The target is large ribosomal subunit protein bL21 from Ureaplasma parvum serovar 3: MFAIFQTGGKQYKVQQGEKIYVEKLDLEVGSKISFDQVIMVEGSVGTPFVKNAVVNATVIKQGKQKKINIIKFKSKKHHLKRQGHRQPYTQLVIDSISVK

The starting design is an antibody Fv, with its heavy chain (HC) and light chain (LC) each numbered sequentially: VH: QLQLQESGPGLVKPSETLTLTCTVSGGSISTGFLRWVWIRQPPGKGLEWIGHIGSYISPSYNPSLKSRVTVSVDTSKNQFSLKLNSVAATDTALYYCARSGGYTTDRAFDIWGQGTLVTVSS VL: QSALTQPASVSGSPGQSITISCTGTSSDVEYSDYVSWYQQHPGKAPELMIYKVSKRPSGVSDRFSGSKSGNTASLTISGLQAEDEADYYCSSRADPNTRVFGGGTKLTVL

The two are predicted to dock like this:
Amino acid sequence: MFAIFQTGGKQYKVQQGEKIYVEKLDLEVGSKISFDQVIMVEGSVGTPFVKNAVVNATVIKQGKQKKINIIKFKSKKHHLKRQGHRQPYTQLVIDSISVK
Amino acid sequence: QLQLQESGPGLVKPSETLTLTCTVSGGSISTGFLRWVWIRQPPGKGLEWIGHIGSYISPSYNPSLKSRVTVSVDTSKNQFSLKLNSVAATDTALYYCARSGGYTTDRAFDIWGQGTLVTVSS
Amino acid sequence: QSALTQPASVSGSPGQSITISCTGTSSDVEYSDYVSWYQQHPGKAPELMIYKVSKRPSGVSDRFSGSKSGNTASLTISGLQAEDEADYYCSSRADPNTRVFGGGTKLTVL
Repeated sequence: MFAIFQTGGKQYKVQQGEKIYVEKLDLEVGSKISFDQVIMVEGSVGTPFVKNAVVNATVIKQGKQKKINIIKFKSKKHHLKRQGHRQPYTQLVIDSISVK
Repeated sequence: QLQLQESGPGLVKPSETLTLTCTVSGGSISTGFLRWVWIRQPPGKGLEWIGHIGSYISPSYNPSLKSRVTVSVDTSKNQFSLKLNSVAATDTALYYCARSGGYTTDRAFDIWGQGTLVTVSS
Repeated sequence: QSALTQPASVSGSPGQSITISCTGTSSDVEYSDYVSWYQQHPGKAPELMIYKVSKRPSGVSDRFSGSKSGNTASLTISGLQAEDEADYYCSSRADPNTRVFGGGTKLTVL
């Protein structure tokens, strides 16, 4: 059984036991979380969300992606500035998908 | 400013179910990674953490109460609730609702309701 | 649930400093940044005095300070005043998803 849920403006297709990377959630490792914005569960499609569907997960890692360079302008008489940036992420494991 | 107010019965008979509601005003119950918490204090005794819930925070409970307790949120009423099944005299206590901060704020209980006394008696 | 051990009572005279201890396991205290302290006057709700071991919320006097060493967190009140007479509770994690309180300490100002 798999579901599609939404968090942080992004959609994720998941099944139980899967590890996924989402945009950083301000939660410590080991935190138990529930996503109720479930767009689809196998055989049911939400309008916009499937009623009584929940994706349960546990935070397993907080980290940052590999460094990327971003370019910023400082002023109108400006010069190009380069700045390193690492996108924060949260890694989750999917504990269960439930529909009542 | 954000305020919390407990409501519910003052008297419950043994073996019945206690239901309490906490109303959040001056802010949204759905904000961020806040935890909405139930804590109780038997007369003359210390504080006991019961459980919590949040927008993205799965319900979690004190292991000693887990088999009897449920916490839930009603976003449309800006409320969260405590349900405690099969109450006994030892469940007589002052019940508080509280707010707990997110990951970066040390999850301290920074806002409390004034508490509501629940007596379990025949 | 795991227990945080506090002395049942402490006392001091006005102007003195006193310290209230809160002892748990390494996972409850030594390795946790989530230690907090609460003051409760009779008939009132608890009030947050210290969070994250040693930080004060806005409006809390700098006479209140927190620290930890090993499995023991400490609340120190300097310049003791009559209004400091209250019950004091520590709290910390029991695991990432649960919290626990200490048994409480009655502070008497002599």

Every structure and outcome described here is a computational prediction, not a measurement.

The first trial is HC S58D, in CDR-H2. HC Ser58 lies against a target strand, pairing backbone to backbone with Lys32, packing against Lys32 and Ile33, and hydrogen bonding along the stretch from Lys32 to Ser34. The substitution is predicted to destabilize the complex severely. The variant has no reliable pose, but a plausible reason is that a carboxylate cannot donate hydrogen bonds as a hydroxyl does, and is costly to bury against a backbone.

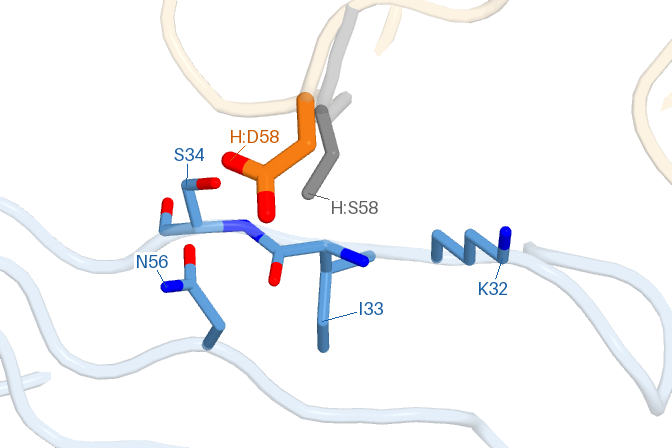
HC S58D laid onto the earlier design's pose, with the old side chain gray, the new one orange, and target Lys32, Ile33, Ser34 and Asn56 blue. Each close-up shows one of several predicted models, with close polar atoms joined by dashes; the text counts only contacts that most of the models share.

HC S58F puts an aromatic ring in place of the same serine, beside target Lys32 to Ser34. It scores below the baseline, which is still the starting design. The antibody cannot be placed with confidence, perhaps because the ring offers no hydroxyl and needs much more room.

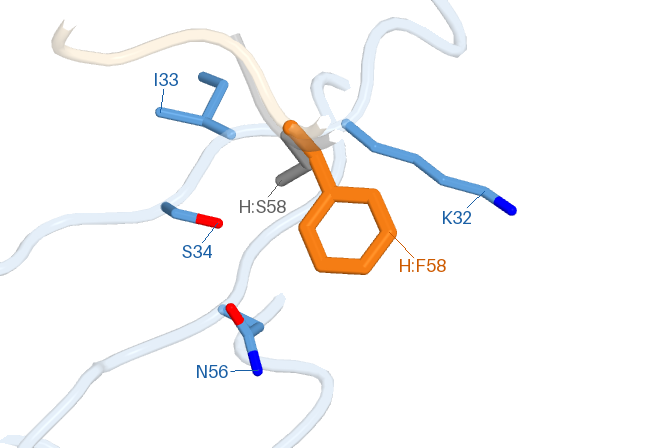
HC S58F beside target Lys32, Ile33, Ser34 and Asn56.

In CDR-L3, LC P96S replaces a proline that rests against target Glu28 and Gly30. This is predicted to destabilize the complex, and no dependable pose emerges. Proline probably supplies both a compact packing surface and a restraint on the loop, which serine would give up.

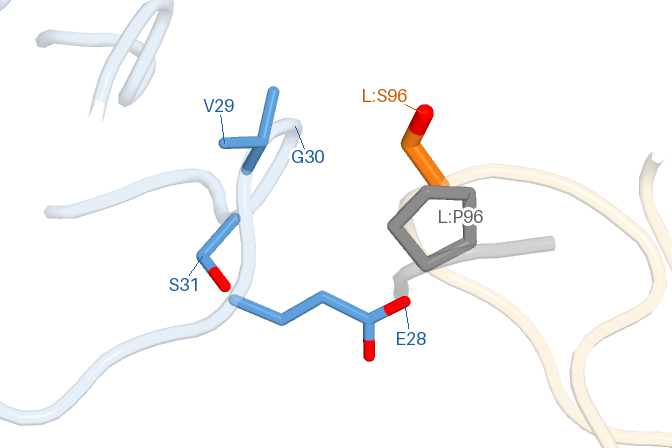
LC P96S with target Glu28, Val29, Gly30 and Ser31.

HC Y103K changes a CDR-H3 tyrosine that lies along target Asp26, Leu27 and Glu28 and shares a backbone hydrogen bond with Asp26. The variant scores above the starting design and becomes the baseline. The lysine makes no persistent contact, HC Thr104 loses its hydrogen bonds to target Asp26, and HC Ser58 loses a bond to the backbone of target Lys32. These contacts do not explain the gain, although a positive charge may suit this acidic loop even at a distance.

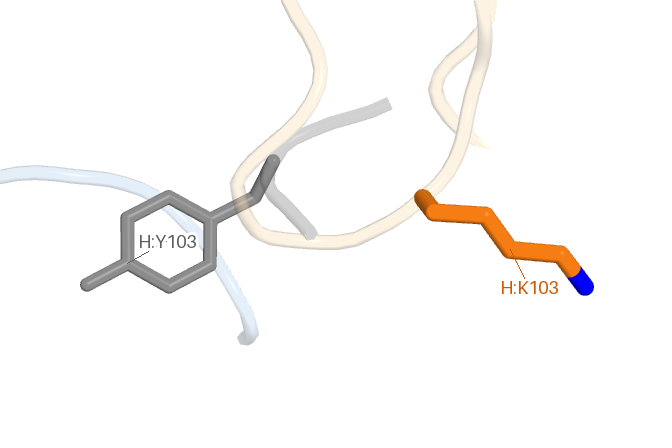
HC Y103K, with the old binder laid onto the new pose and no target residue near enough to draw.

Back in CDR-H2, HC S55R replaces a serine that only grazes target Ser34. The substitution is predicted to stabilize the complex greatly, and it joins HC Y103K in the baseline. HC Arg55 forms a salt bridge with target Asp36. The likely advantage is reach, since the long cationic side chain engages a carboxylate that serine leaves unused.

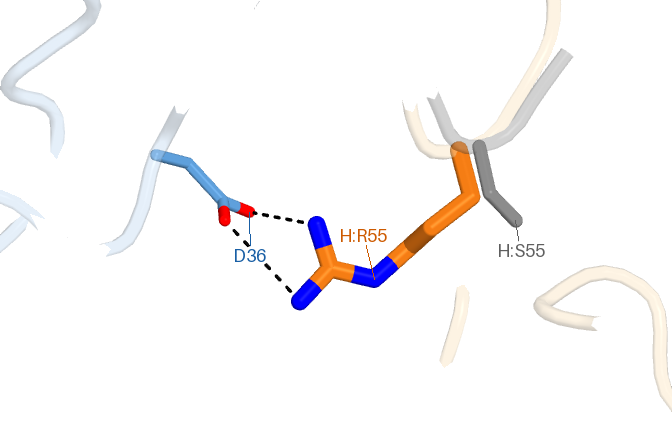
HC S55R with target Asp36.

HC S58G removes the side chain of the serine that packs against target Lys32 and Ile33 and hydrogen bonds to Ile33 and Ser34. The result scores far below the new baseline and lacks a trustworthy pose. Glycine cannot be too bulky, so small size alone seems insufficient. The hydroxyl probably matters, and a more flexible backbone may add to the cost.

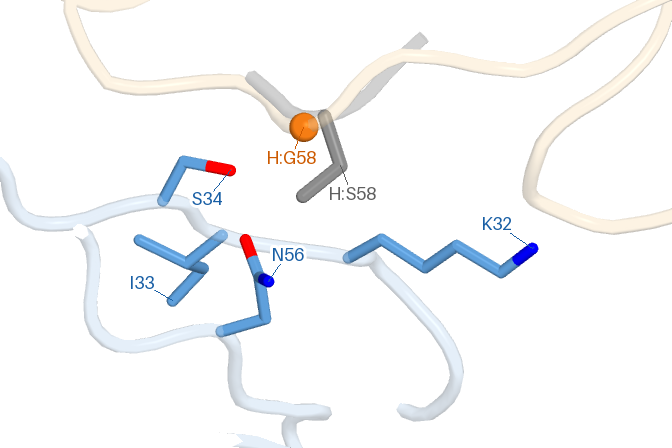
HC S58G next to target Lys32, Ile33, Ser34 and Asn56.

The next trial combines HC S58E with LC N97G. The serine lies along target Lys32 to Ser34, while LC Asn97, in CDR-L3, hydrogen bonds to the backbone of target Gly30 and Lys32 and packs against Ser31 and Lys32. Together the substitutions are predicted to destabilize the complex severely, and the pose becomes uncertain. Both plausibly remove hydrogen bonds to the same strand, but their shares of the loss cannot be separated.

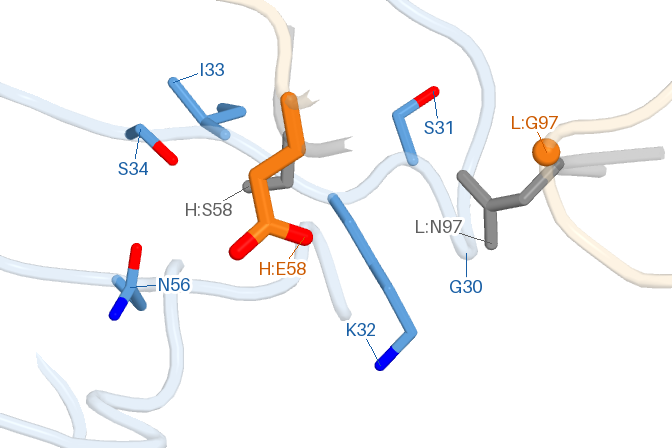
HC S58E and LC N97G with target Gly30 through Ser34 and Asn56.

HC F33L is then paired with HC S58D. HC Phe33, in CDR-H1, sits against target Leu25 and Leu27, and the serine holds its usual place on the strand. This variant scores far below the baseline, with no pose firm enough to read. The aspartate alone was very costly in the starting design and could account for the result, which therefore says little about leucine.

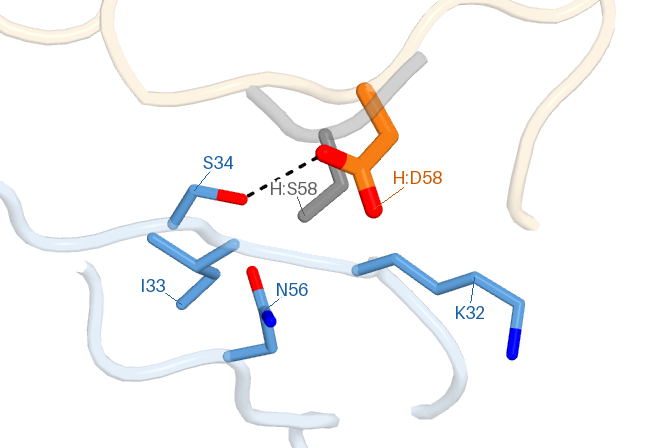
HC S58D near target Lys32, Ile33, Ser34 and Asn56.

HC S58N comes with HC R107K, changing both the serine on the strand and a CDR-H3 arginine that forms a salt bridge with target Glu28. A large destabilization is predicted. HC Asn58 keeps the backbone pairing and packing, but trades a hydrogen bond to the backbone of target Ile33 for one to that of Ser34. HC Lys107 scarcely reaches target Glu28. The lost salt bridge is a reasonable suspect, though the altered bonding at the strand may also contribute.

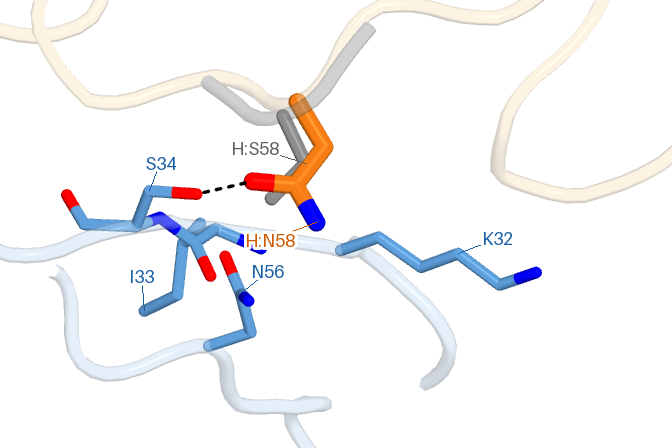
HC S58N alongside target Lys32, Ile33, Ser34 and Asn56.

LC N97L, on its own, replaces the asparagine that hydrogen bonds to the backbone of target Gly30 and Lys32. It scores far below the baseline, and the antibody finds no well-defined position. Leucine is close to asparagine in size, which suggests that the polar amide is what this site needs.

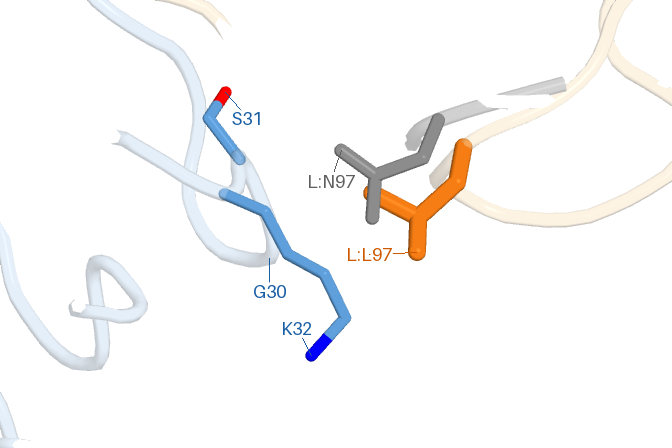
LC N97L with target Gly30, Ser31 and Lys32.

HC Y56A shortens a CDR-H2 residue whose backbone pairs with that of target Ser34. The substitution is predicted to destabilize the complex. Alanine keeps the same hydrogen bond, so the direct contacts leave the loss unexplained. The ring may help support the shape of the loop.

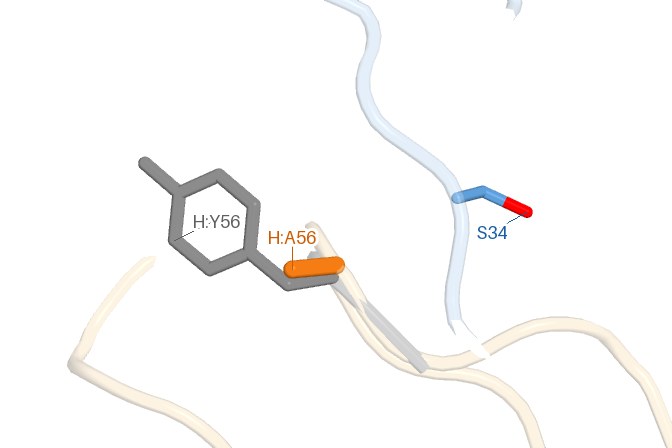
HC Y56A beside target Ser34.

Farther along CDR-H2, HC S60F replaces a serine with no lasting contact to the target. The variant scores far below the baseline. The phenylalanine packs against target Lys32, and HC Arg35 gains a hydrogen bond to target Ser31. However, HC Ser58 no longer packs against target Ile33, and target Glu28 loses both its salt bridge with LC Arg93 and its contact with LC Pro96. The ring appears to make room for itself by shifting the rest of the interface.

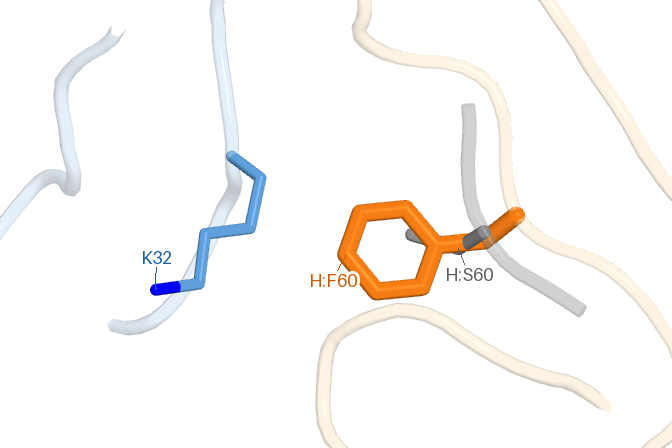
HC S60F with target Lys32.

HC D106G and LC R93H are tried together. HC Asp106, in CDR-H3, has no consistent target contact, whereas LC Arg93, in CDR-L3, packs against target Glu28 and forms a salt bridge with it. The pair is predicted to stabilize the complex, and both substitutions enter the baseline. Neither new residue steadily touches the target, but HC Arg35 now forms a salt bridge with target Glu28, and HC Lys103 packs against that glutamate. Removing the aspartate may free nearby positive groups to engage the acidic loop, although this trial isolates neither substitution.

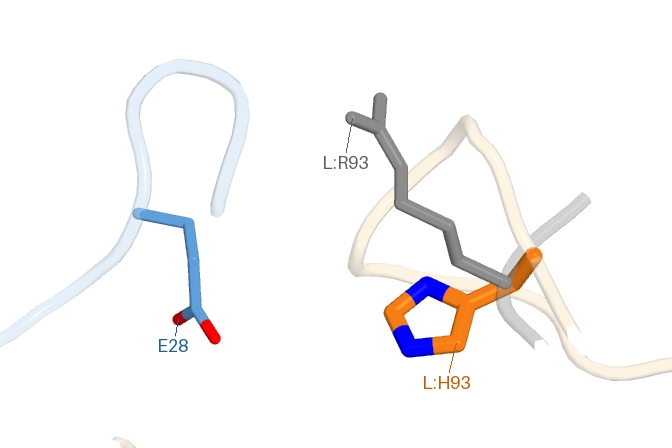
LC R93H with target Glu28.

On this baseline, HC S58I replaces a serine that hydrogen bonds to the backbone of target Ile33 and Ser34 and to the Ser34 side chain. It scores below the baseline. Isoleucine keeps the backbone pairing with target Lys32 and extends its packing to target Ser34 and Asn56, but the other hydrogen bonds disappear. Elsewhere, HC Lys103 gains contacts with target Leu27, and LC Asn97 stops packing against target Ser31. The added packing apparently does not repay the loss of the hydroxyl.

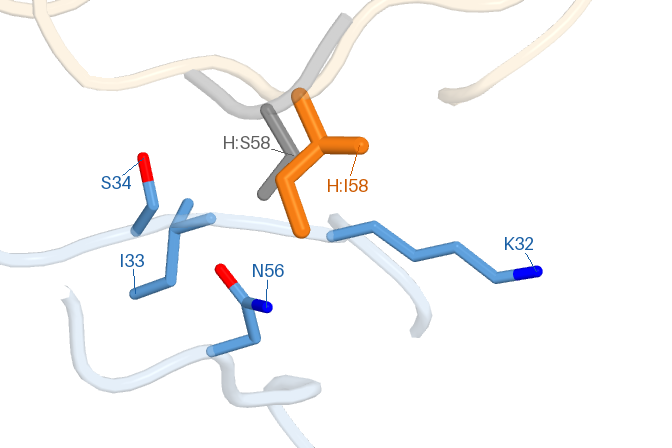
HC S58I among target Lys32, Ile33, Ser34 and Asn56.

HC S58I is next combined with LC H93R, replacing the same hydrogen-bonded serine and restoring arginine where histidine makes no regular contact. This combination is predicted to destabilize the complex. The isoleucine sits as before, LC Arg93 does not regain its salt bridge, and LC Pro96 and LC Asn97 lose their packing against target Glu28 and Ser31, respectively. The arginine brings no rescue, and the missing hydroxyl remains a likely cause.

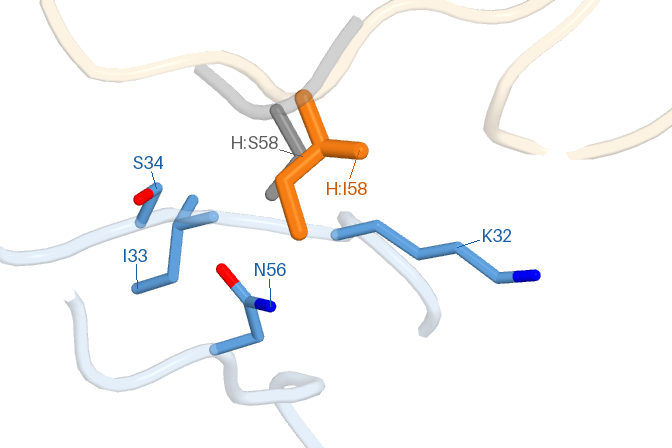
HC S58I in the paired variant, with target Lys32, Ile33, Ser34 and Asn56.

HC F33M exchanges the ring lying against target Leu25 and Leu27 for a flexible thioether side chain. The variant scores about level with the baseline and is not carried forward. Methionine touches the same leucines, suggesting that this patch needs hydrophobic cover but not necessarily an aromatic ring.

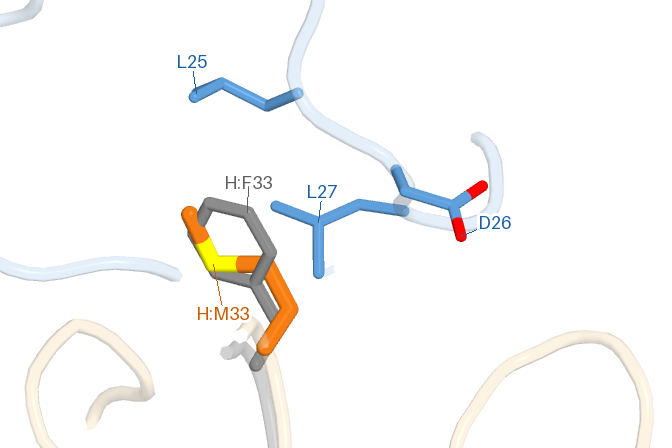
HC F33M with target Leu25, Asp26 and Leu27.

HC S58V puts a small branched hydrocarbon in place of the serine bonded to target Ile33 and Ser34. It scores below the baseline. Valine retains the backbone pairing and packs along target Lys32 to Ser34, but makes no side-chain hydrogen bonds. HC Lys103 picks up target Leu27, while LC Asn97 loses target Ser31. The resemblance to isoleucine again points to the hydroxyl.

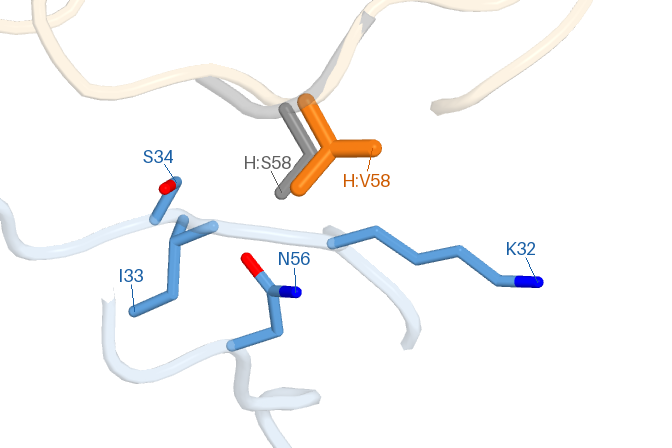
HC S58V beside target Lys32, Ile33, Ser34 and Asn56.

HC S58N is then tried with LC Y34N, changing the serine on the strand and a CDR-L1 tyrosine that leans against target Glu28. The pair is predicted to destabilize the complex greatly. HC Asn58 keeps most of the serine's contacts but loses the bond to the backbone of target Ile33. LC Asn34 hydrogen bonds to target Glu28, which loses its salt bridge with HC Arg35. HC Phe33 gains contact with target Phe35, and LC Asn97 loses it with target Ser31. Disturbance at the strand, at the glutamate or at both could be responsible.

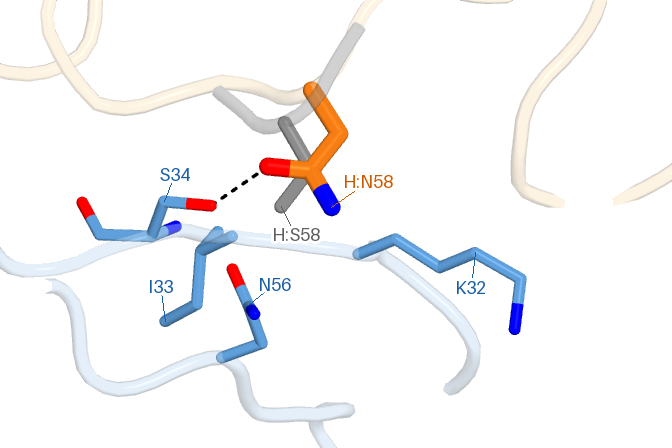
HC S58N with target Lys32, Ile33, Ser34 and Asn56.

The best design overall carries HC S55R, HC Y103K, HC D106G and LC R93H. It scores far above the starting design, and its interface is predicted with confidence.

Its sequence is: VH: QLQLQESGPGLVKPSETLTLTCTVSGGSISTGFLRWVWIRQPPGKGLEWIGHIGRYISPSYNPSLKSRVTVSVDTSKNQFSLKLNSVAATDTALYYCARSGGKTTGRAFDIWGQGTLVTVSS VL: QSALTQPASVSGSPGQSITISCTGTSSDVEYSDYVSWYQQHPGKAPELMIYKVSKRPSGVSDRFSGSKSGNTASLTISGLQAEDEADYYCSSHADPNTRVFGGGTKLTVL

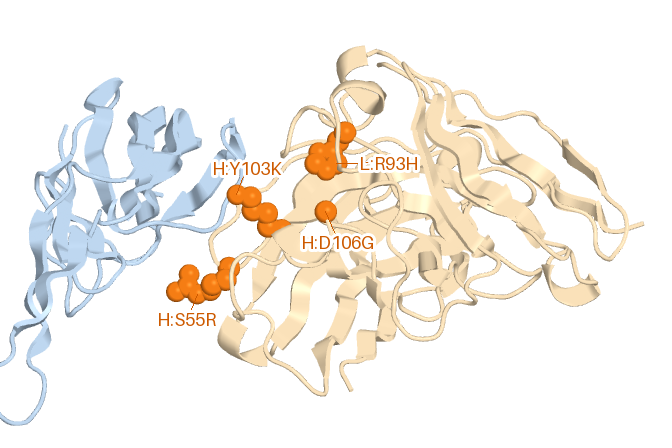
The whole final complex, with the target pale blue, the binder pale orange and the side chains that differ from the start as orange spheres.

The predictions favor a binder that meets the target strand from Gly30 to Ser34 with well-placed hydrogen bonds. HC Tyr56 and HC Ser58 pair with its backbone, and LC Asn97 adds a polar amide, with LC Pro96 packing alongside. Serine is preferred at HC position 58, where every variant tried scores lower, alone or in combination. Tyrosine is preferred to alanine at HC position 56, even though its contact runs through the backbone.

Around that strand, the predictions favor positive charge facing the target's acidic residues. HC Arg55 reaches target Asp36 and brings the largest predicted gain. HC Arg35 and HC Arg107 form salt bridges with target Glu28, while HC Lys103 lies against target Asp26 and Glu28, and LC Tyr34 packs against the same glutamate. HC Gly106 and LC His93 are favored as a pair, apparently for an indirect effect on this cluster. Target Leu25 and Leu27 call for a hydrophobic partner at HC position 33, where phenylalanine and methionine serve about equally.

The changes to avoid are an acid or glycine at HC position 58, nonpolar replacements for the side chains that hydrogen bond to the strand, serine in place of LC Pro96, and a bulky ring at HC position 60. In these models, extra packing does not make up for disrupting the hydrogen bonds and salt bridges already in place.